The target is a CN hydrolase domain-containing protein from Candidatus Bathyarchaeota archaeon.

Target sequence: MGVGFITYAAMTPEFQVMSRPERAAAMERLKGQAAEHDVHMLMWGHPYGVNENLIIVYESGKGVENYNNMVLDDQNVYVDSRTTVAVLEY

Starting nanobody, numbered sequentially along the chain: QVQLVESGGGLVQPGGSLRLSCVDSRSDSRYYKRNWYRQAPGKERELVAALNSNGFTKYADSVKGRFTISRDNAKNTVYLQMRDLKPEDTAVYYCNLKTFLSGGDSPWGQGTQVTVSS

Predicted complex (target, then binder):
Amino acid sequence: MGVGFITYAAMTPEFQVMSRPERAAAMERLKGQAAEHDVHMLMWGHPYGVNENLIIVYESGKGVENYNNMVLDDQNVYVDSRTTVAVLEY
Amino acid sequence: QVQLVESGGGLVQPGGSLRLSCVDSRSDSRYYKRNWYRQAPGKERELVAALNSNGFTKYADSVKGRFTISRDNAKNTVYLQMRDLKPEDTAVYYCNLKTFLSGGDSPWGQGTQVTVSS
Repeated sequence: MGVGFITYAAMTPEFQVMSRPERAAAMERLKGQAAEHDVHMLMWGHPYGVNENLIIVYESGKGVENYNNMVLDDQNVYVDSRTTVAVLEY
Repeated sequence: QVQLVESGGGLVQPGGSLRLSCVDSRSDSRYYKRNWYRQAPGKERELVAALNSNGFTKYADSVKGRFTISRDNAKNTVYLQMRDLKPEDTAVYYCNLKTFLSGGDSPWGQGTQVTVSS
């Protein structure tokens, strides 16, 4: 059974000033990096009604340890993240 | 262009403590993962501790419970607090940072020598 991870975060200044195609390319790279840990990025976007300006939804069949290892990888896309663990219905 | 300066090493007796510092000349270093590595003579460089931009930490099994990585973002400094030092901790300690959007790791500095000997 897969475990979902819903991450709210602040985009870094470097990521925030990127053009739309550059952001899309960076997120594809992040998706690829996550997949190396068996963590699958399902979607990302920009939430309203909260302080964060980035949301990423991940899922892993191998659970929380794989997610934790993935977040330790080098990345400067976002900071100040908070993540809710969930069972996703889709 | 990125320069990381390690300091705080020295000669210490077994059971002693040292606090290493890694100062980054960049004002935006808090947005990057910071790592401490060590290299003993004749051995490969190994990861000792990591602290990512979101505050998560990871430690080598050999140092868990004895070493603590931390940061002071106002000073662009990451620390490695080492307690209960053992002779096998003798090594040159290096810090680096990793970038995702900008590509590549920081170059290795000269490091700081830690020697644990009676």

None of these binders has been made or tested, so every structure and outcome is a prediction.

## Thr99Ser

Given Thr99Ser, in CDR3, we expect the variant to bind better than the starting design. With threonine, the nanobody cannot be placed reliably on the target. With serine it can, and the new residue hydrogen-bonds to the target's Glu14 and Asn76. We keep this mutation.

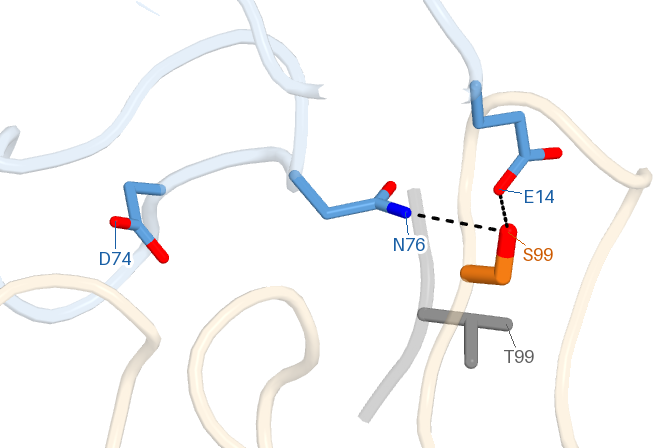
Thr99Ser, with the old side chain in gray, the new one in orange, and target residues Glu14, Asp74 and Asn76 in blue. Each close-up shows one of several predicted models, with close polar atoms joined by dashes; the text counts only contacts that most of the models share.

## Phe100Trp

With Phe100Trp, next door, the binder likely ranks far below the best design so far. Phenylalanine rests against the target's Arg29, Gln33, Asp74 and Gln75, while its backbone hydrogen-bonds to Arg29 and Asn76. The tryptophan variant has no convincing binding mode, so we have no new contacts to tell us why.

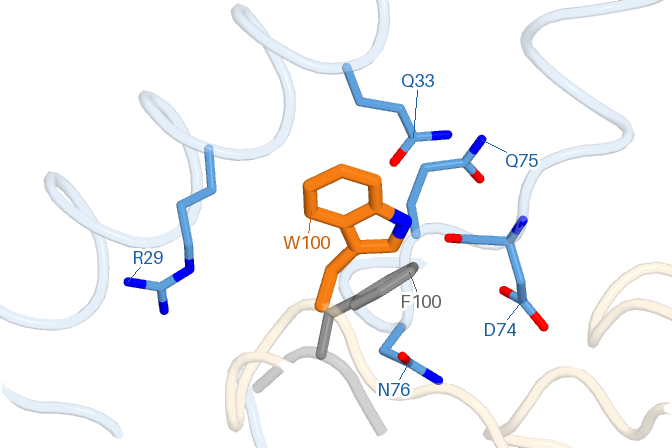
Phe100Trp among target residues Arg29, Gln33, Asp74, Gln75 and Asn76.

## Ser99Arg

Once we make Ser99Arg, the predicted interaction weakens. Serine's hydrogen bonds to the target's Glu14 and Asn76 give way to an uncertain placement. Arginine could in principle pair with the glutamate, but it may be too long here.

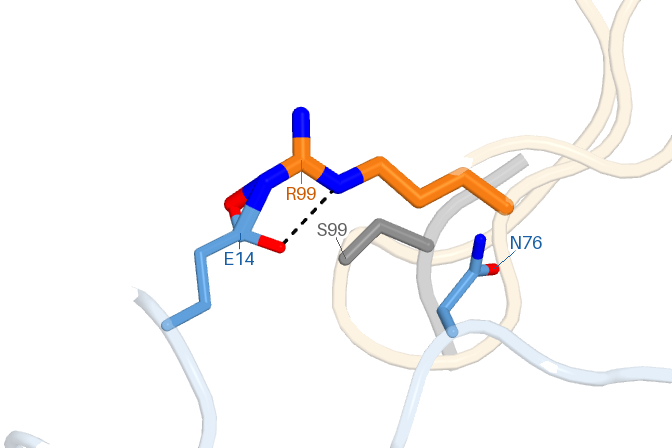
Ser99Arg beside target residues Glu14 and Asn76.

## Ser99Leu

Ser99Leu is worth a look, because it is predicted to impair binding badly. Leucine's side chain cannot replace serine's hydrogen bonds, and no clear complex emerges. Bulky hydrocarbon probably suits this polar spot poorly.

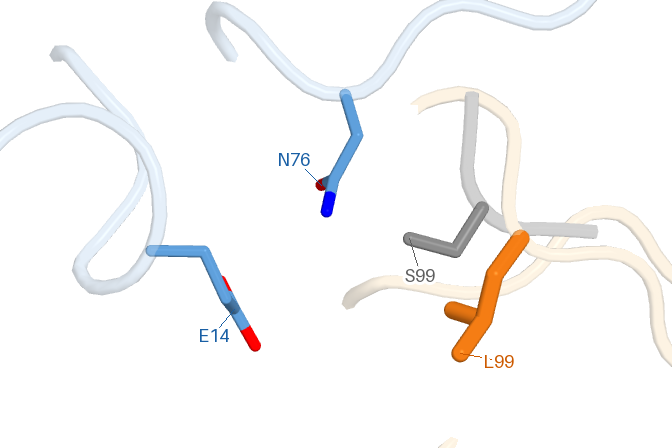
Ser99Leu with the target's Glu14 and Asn76.

## Phe56Leu

Given Phe56Leu, over in CDR2, we expect binding roughly equal to that of the best design so far. Both side chains lie against Val71 and Leu72 on a target helix, which suggests that hydrophobic contact is enough, with or without a ring. We stay with phenylalanine.

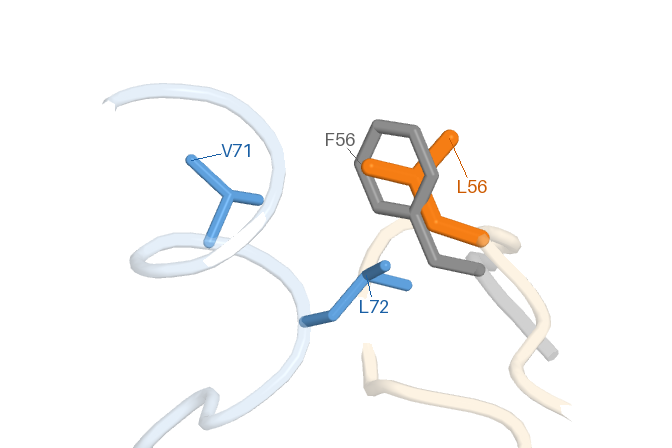
Phe56Leu beside target residues Val71 and Leu72.

## Ser102Tyr

With Ser102Tyr, back in CDR3, the binder likely ranks lower. Serine hydrogen-bonds through its backbone to the target's Glu14, whereas tyrosine leaves the binding mode unresolved. Tyrosine has the same backbone atoms, so perhaps its ring disturbs how the loop sits.

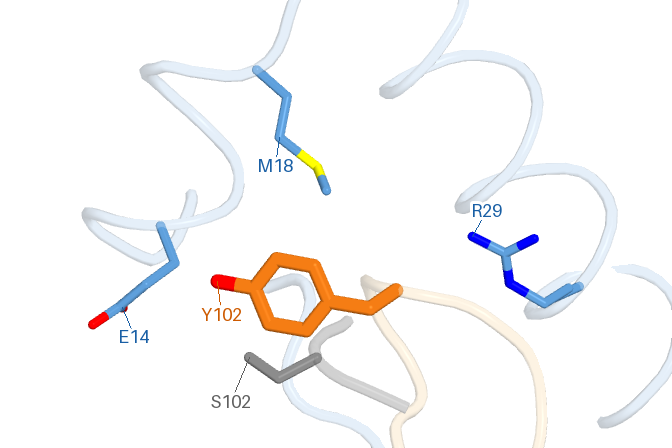
Ser102Tyr with target residues Glu14, Met18 and Arg29.

## Arg30Gln

Once we make Arg30Gln, in CDR1, the modelled interaction strengthens. Arginine forms a salt bridge with the target's Asp80, while glutamine finds no lasting partner. The binder's Ser53 also loses its hydrogen bond to the backbone of target Tyr78. These losses don't explain the gain, but we carry Gln30 forward with Ser99.

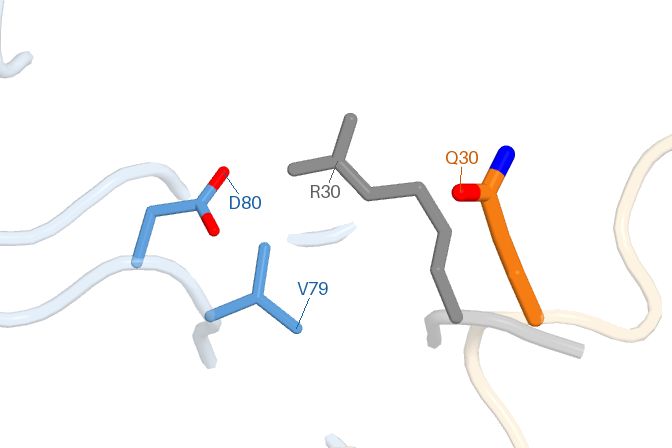
Arg30Gln near target residues Val79 and Asp80.

## Ser99Tyr

Ser99Tyr deserves a look, because it sharply reduces predicted binding. Serine's links to the target's Glu14 and Asn76 are replaced by no dependable arrangement. Tyrosine also offers a hydroxyl, but presumably holds it too far out on too large a ring.

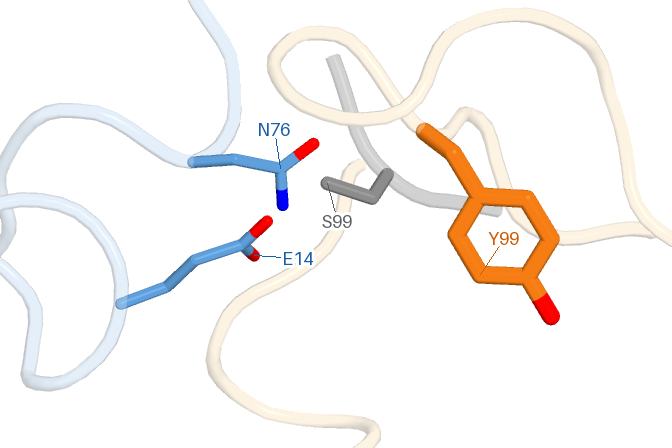
Ser99Tyr alongside target residues Glu14 and Asn76.

## Phe100Asn

Given Phe100Asn, the variant is expected to fall far short of the best design so far. Phenylalanine now touches the target's Arg29, Leu30, Gln75 and Val77. With asparagine the docking becomes uncertain, plausibly because a small amide cannot cover this partly hydrophobic patch.

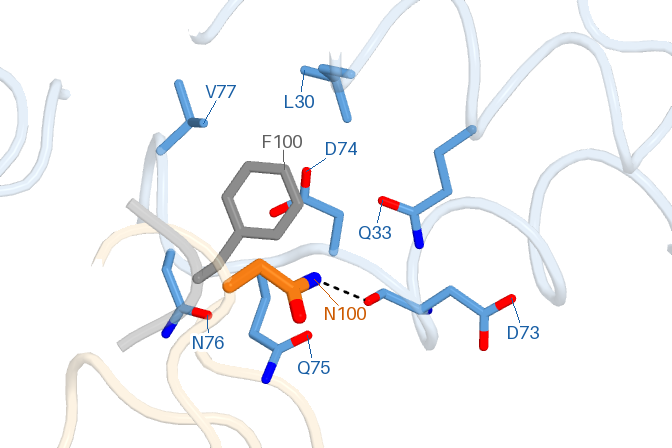
Phe100Asn with target residues Leu30, Gln33 and Asp73 through Val77.

## Phe100Trp with Gln30 present

With Phe100Trp, the binder now likely ranks far above the best design so far. Tryptophan keeps phenylalanine's packing partners and its backbone hydrogen bonds to the target's Arg29 and Asn76. It adds packing against target Gln33 and Asp74, plus hydrogen bonds to Gln33 and the Asp74 backbone. The larger ring and its NH group apparently outweigh a lost bond between binder Ser99 and target Asn76.

Remember that this same mutation fared badly earlier. The two variants differ only by Arg30Gln, so its effect depends on a residue in another loop, though the contacts don't reveal how. We keep Trp100.

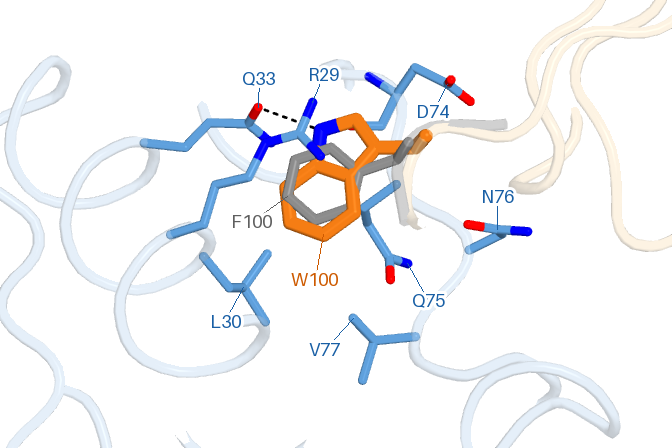
Phe100Trp among target residues Arg29, Leu30, Gln33 and Asp74 through Val77.

## Gly104Ser

Once we make Gly104Ser, in CDR3, the predicted interaction is severely undermined. Neither residue holds a contact with the target. Elsewhere, though, binder Tyr31 and Asn54 lose hydrogen bonds to target Asn76 and Asp73, respectively, and binder Asn52 comes away from target Asp74. Glycine may allow a loop shape that the wider interface needs.

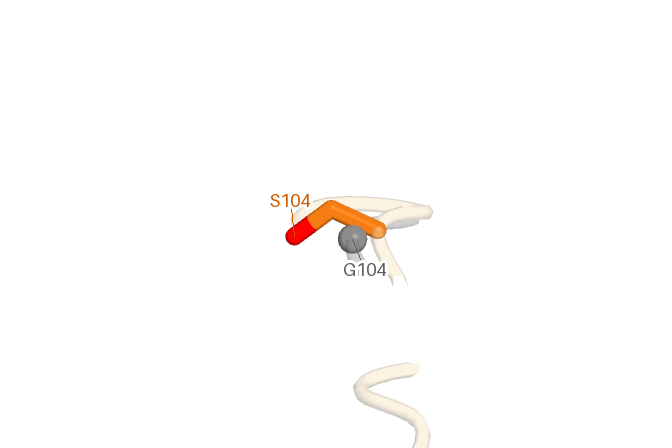
Gly104Ser, with no target residue close enough to draw.

## Ser99Gly

Ser99Gly merits attention, because it is computed to bind much more weakly. Serine still hydrogen-bonds to the target's Glu14, and without its side chain the nanobody has no clear seat. Being small seems insufficient here; the hydroxyl probably matters too.

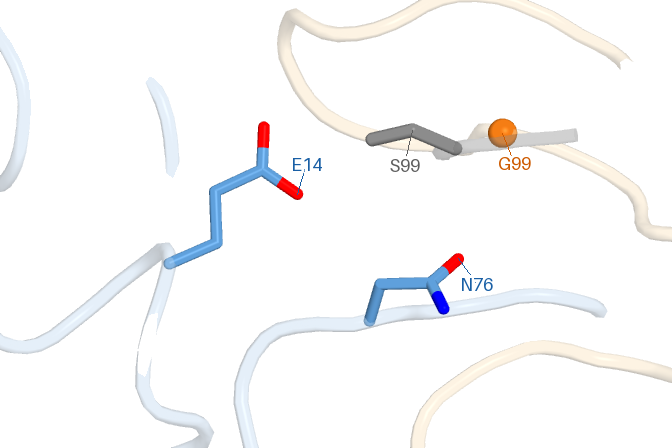
Ser99Gly near the target's Glu14 and Asn76.

## Ser53Asp

Given Ser53Asp, in CDR2, we expect far poorer binding than with the best design so far. Serine hydrogen-bonds to the backbone of target Gln75, while aspartate yields no trustworthy complex. Its negative charge may be unwelcome near the target's Asp74.

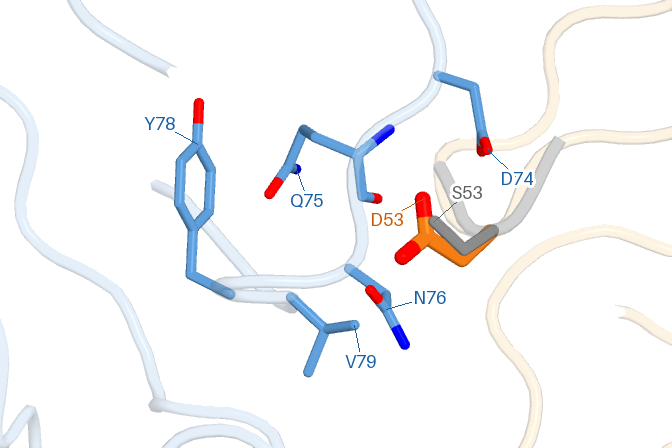
Ser53Asp laid onto the earlier design's pose, with target residues Asp74, Gln75, Asn76, Tyr78 and Val79.

## Tyr31Ala

With Tyr31Ala, in CDR1, the binder likely ranks much lower. Tyrosine covers the target's Thr12, Pro13 and Val79, and its backbone hydrogen-bonds to Asn76. Alanine leaves the placement in doubt, probably because a methyl group cannot span that surface.

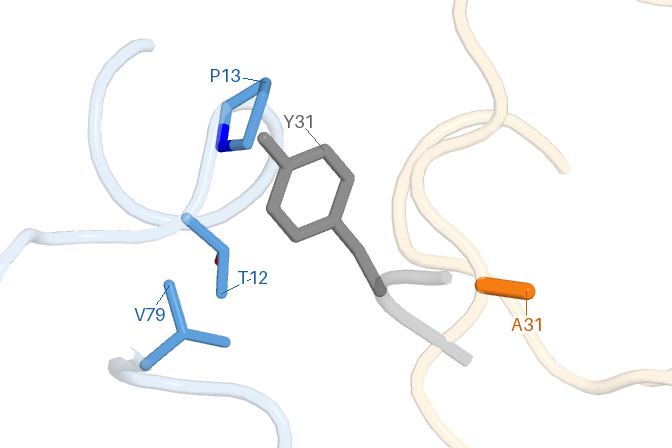
Tyr31Ala laid onto the earlier design's pose, with target residues Thr12, Pro13 and Val79.

## Ser106Thr

Once we make Ser106Thr, late in CDR3, the modelled interaction weakens greatly. Neither residue steadily touches the target, yet the binder's Asn52 and Asn54 lose their hydrogen bonds to the target backbone from Val71 to Asp73. The extra methyl may act indirectly, by shifting how the loops sit.

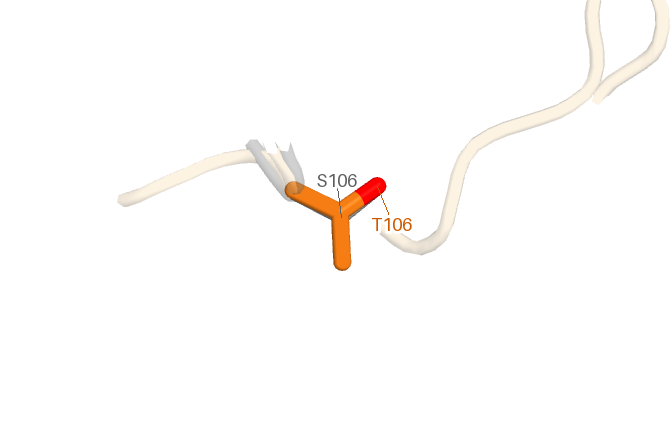
Ser106Thr, with the old binder laid onto the new pose and no target residue close enough to draw.

## Leu101Glu

Leu101Glu, in CDR3, is worth examining, because it causes a large drop in predicted binding. Leucine nestles against the target's Glu14, Phe15, Met18 and Asn76, with a backbone hydrogen bond to Asn76. Glutamate gives no reliable fit, perhaps because it brings a negative charge to a greasy patch beside another glutamate.

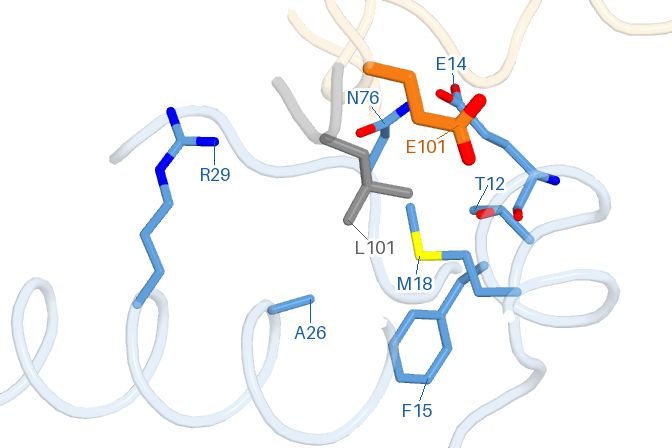
Leu101Glu laid onto the earlier design's pose, with target residues including Glu14, Phe15, Met18 and Asn76.

## Leu101Thr

Given Leu101Thr, the variant is expected to trail the best design so far by a wide margin. Again, leucine's contacts give way to an unresolved complex. Threonine is neutral, so charge cannot be the whole story; leucine's hydrophobic reach probably counts.

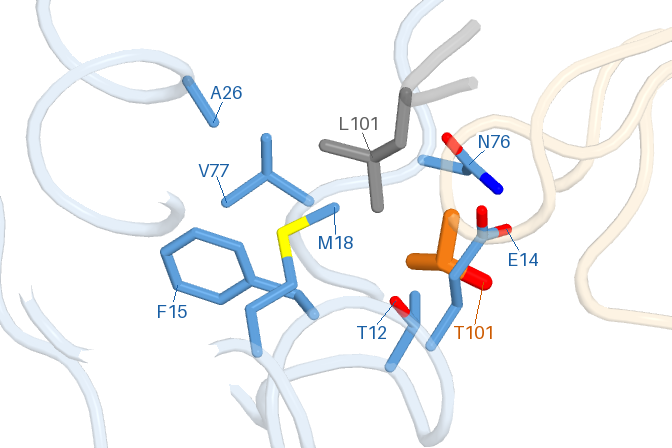
Leu101Thr laid onto the earlier design's pose, with target residues including Glu14, Phe15, Met18 and Asn76.

## Tyr31Ser

With Tyr31Ser, the binder likely ranks far below the best design so far. Serine retains a hydroxyl but lacks the ring that meets the target's Thr12, Pro13 and Val79, and no convincing placement remains. As with alanine, lost packing is the probable cause.

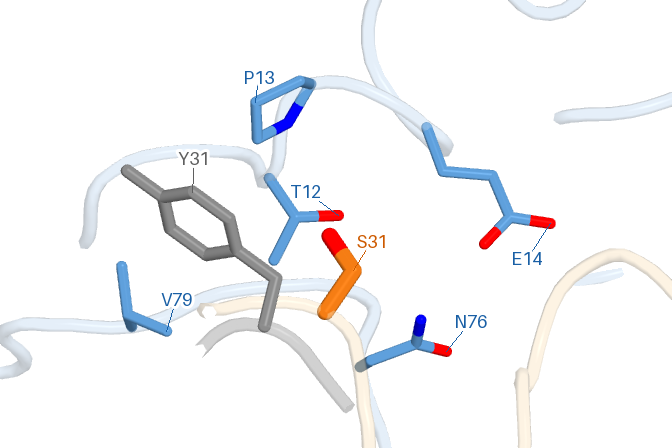
Tyr31Ser laid onto the earlier design's pose, with target residues including Thr12, Pro13 and Val79.

## What this target wants

Our best design overall is Arg30Gln/Thr99Ser/Phe100Trp. It is predicted to bind far better than the starting nanobody, with moderate confidence in its interface.

Final sequence: QVQLVESGGGLVQPGGSLRLSCVDSRSDSQYYKRNWYRQAPGKERELVAALNSNGFTKYADSVKGRFTISRDNAKNTVYLQMRDLKPEDTAVYYCNLKSWLSGGDSPWGQGTQVTVSS

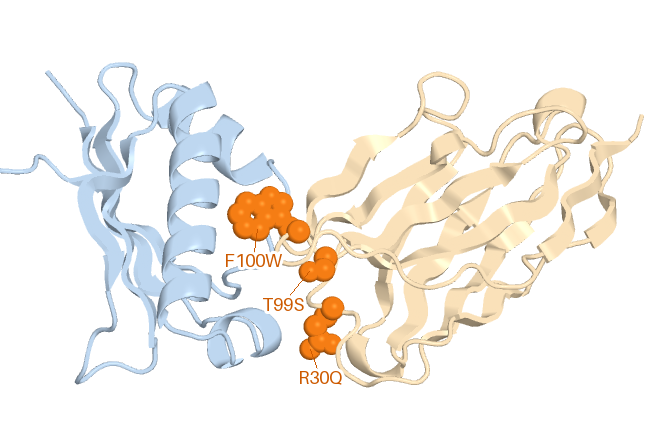
The whole final complex, with the target in pale blue, the binder in pale orange, and the Arg30Gln/Thr99Ser/Phe100Trp side chains as orange spheres.

The predictions favor a CDR3 with a small, polar serine at 99 for the target's Glu14, and a hydrophobic leucine at 101 for its Phe15 and Met18. At 100 they favor tryptophan, bridging the target's helix around Leu30 and its loop around Gln75, provided binder position 30 is glutamine rather than arginine.

In the other loops, they favor Tyr31's broad ring for packing, with Asn52, Ser53 and Asn54 hydrogen-bonding to the target backbone. Binder position 56 accepts either phenylalanine or leucine.

They argue against bulk or a missing hydroxyl at binder position 99, small residues at 31 and 100, polar ones at 101, aspartate at 53 and tyrosine at 102. They also favor keeping Gly104 and Ser106, where even a modest change away from the target can cost contacts in other loops.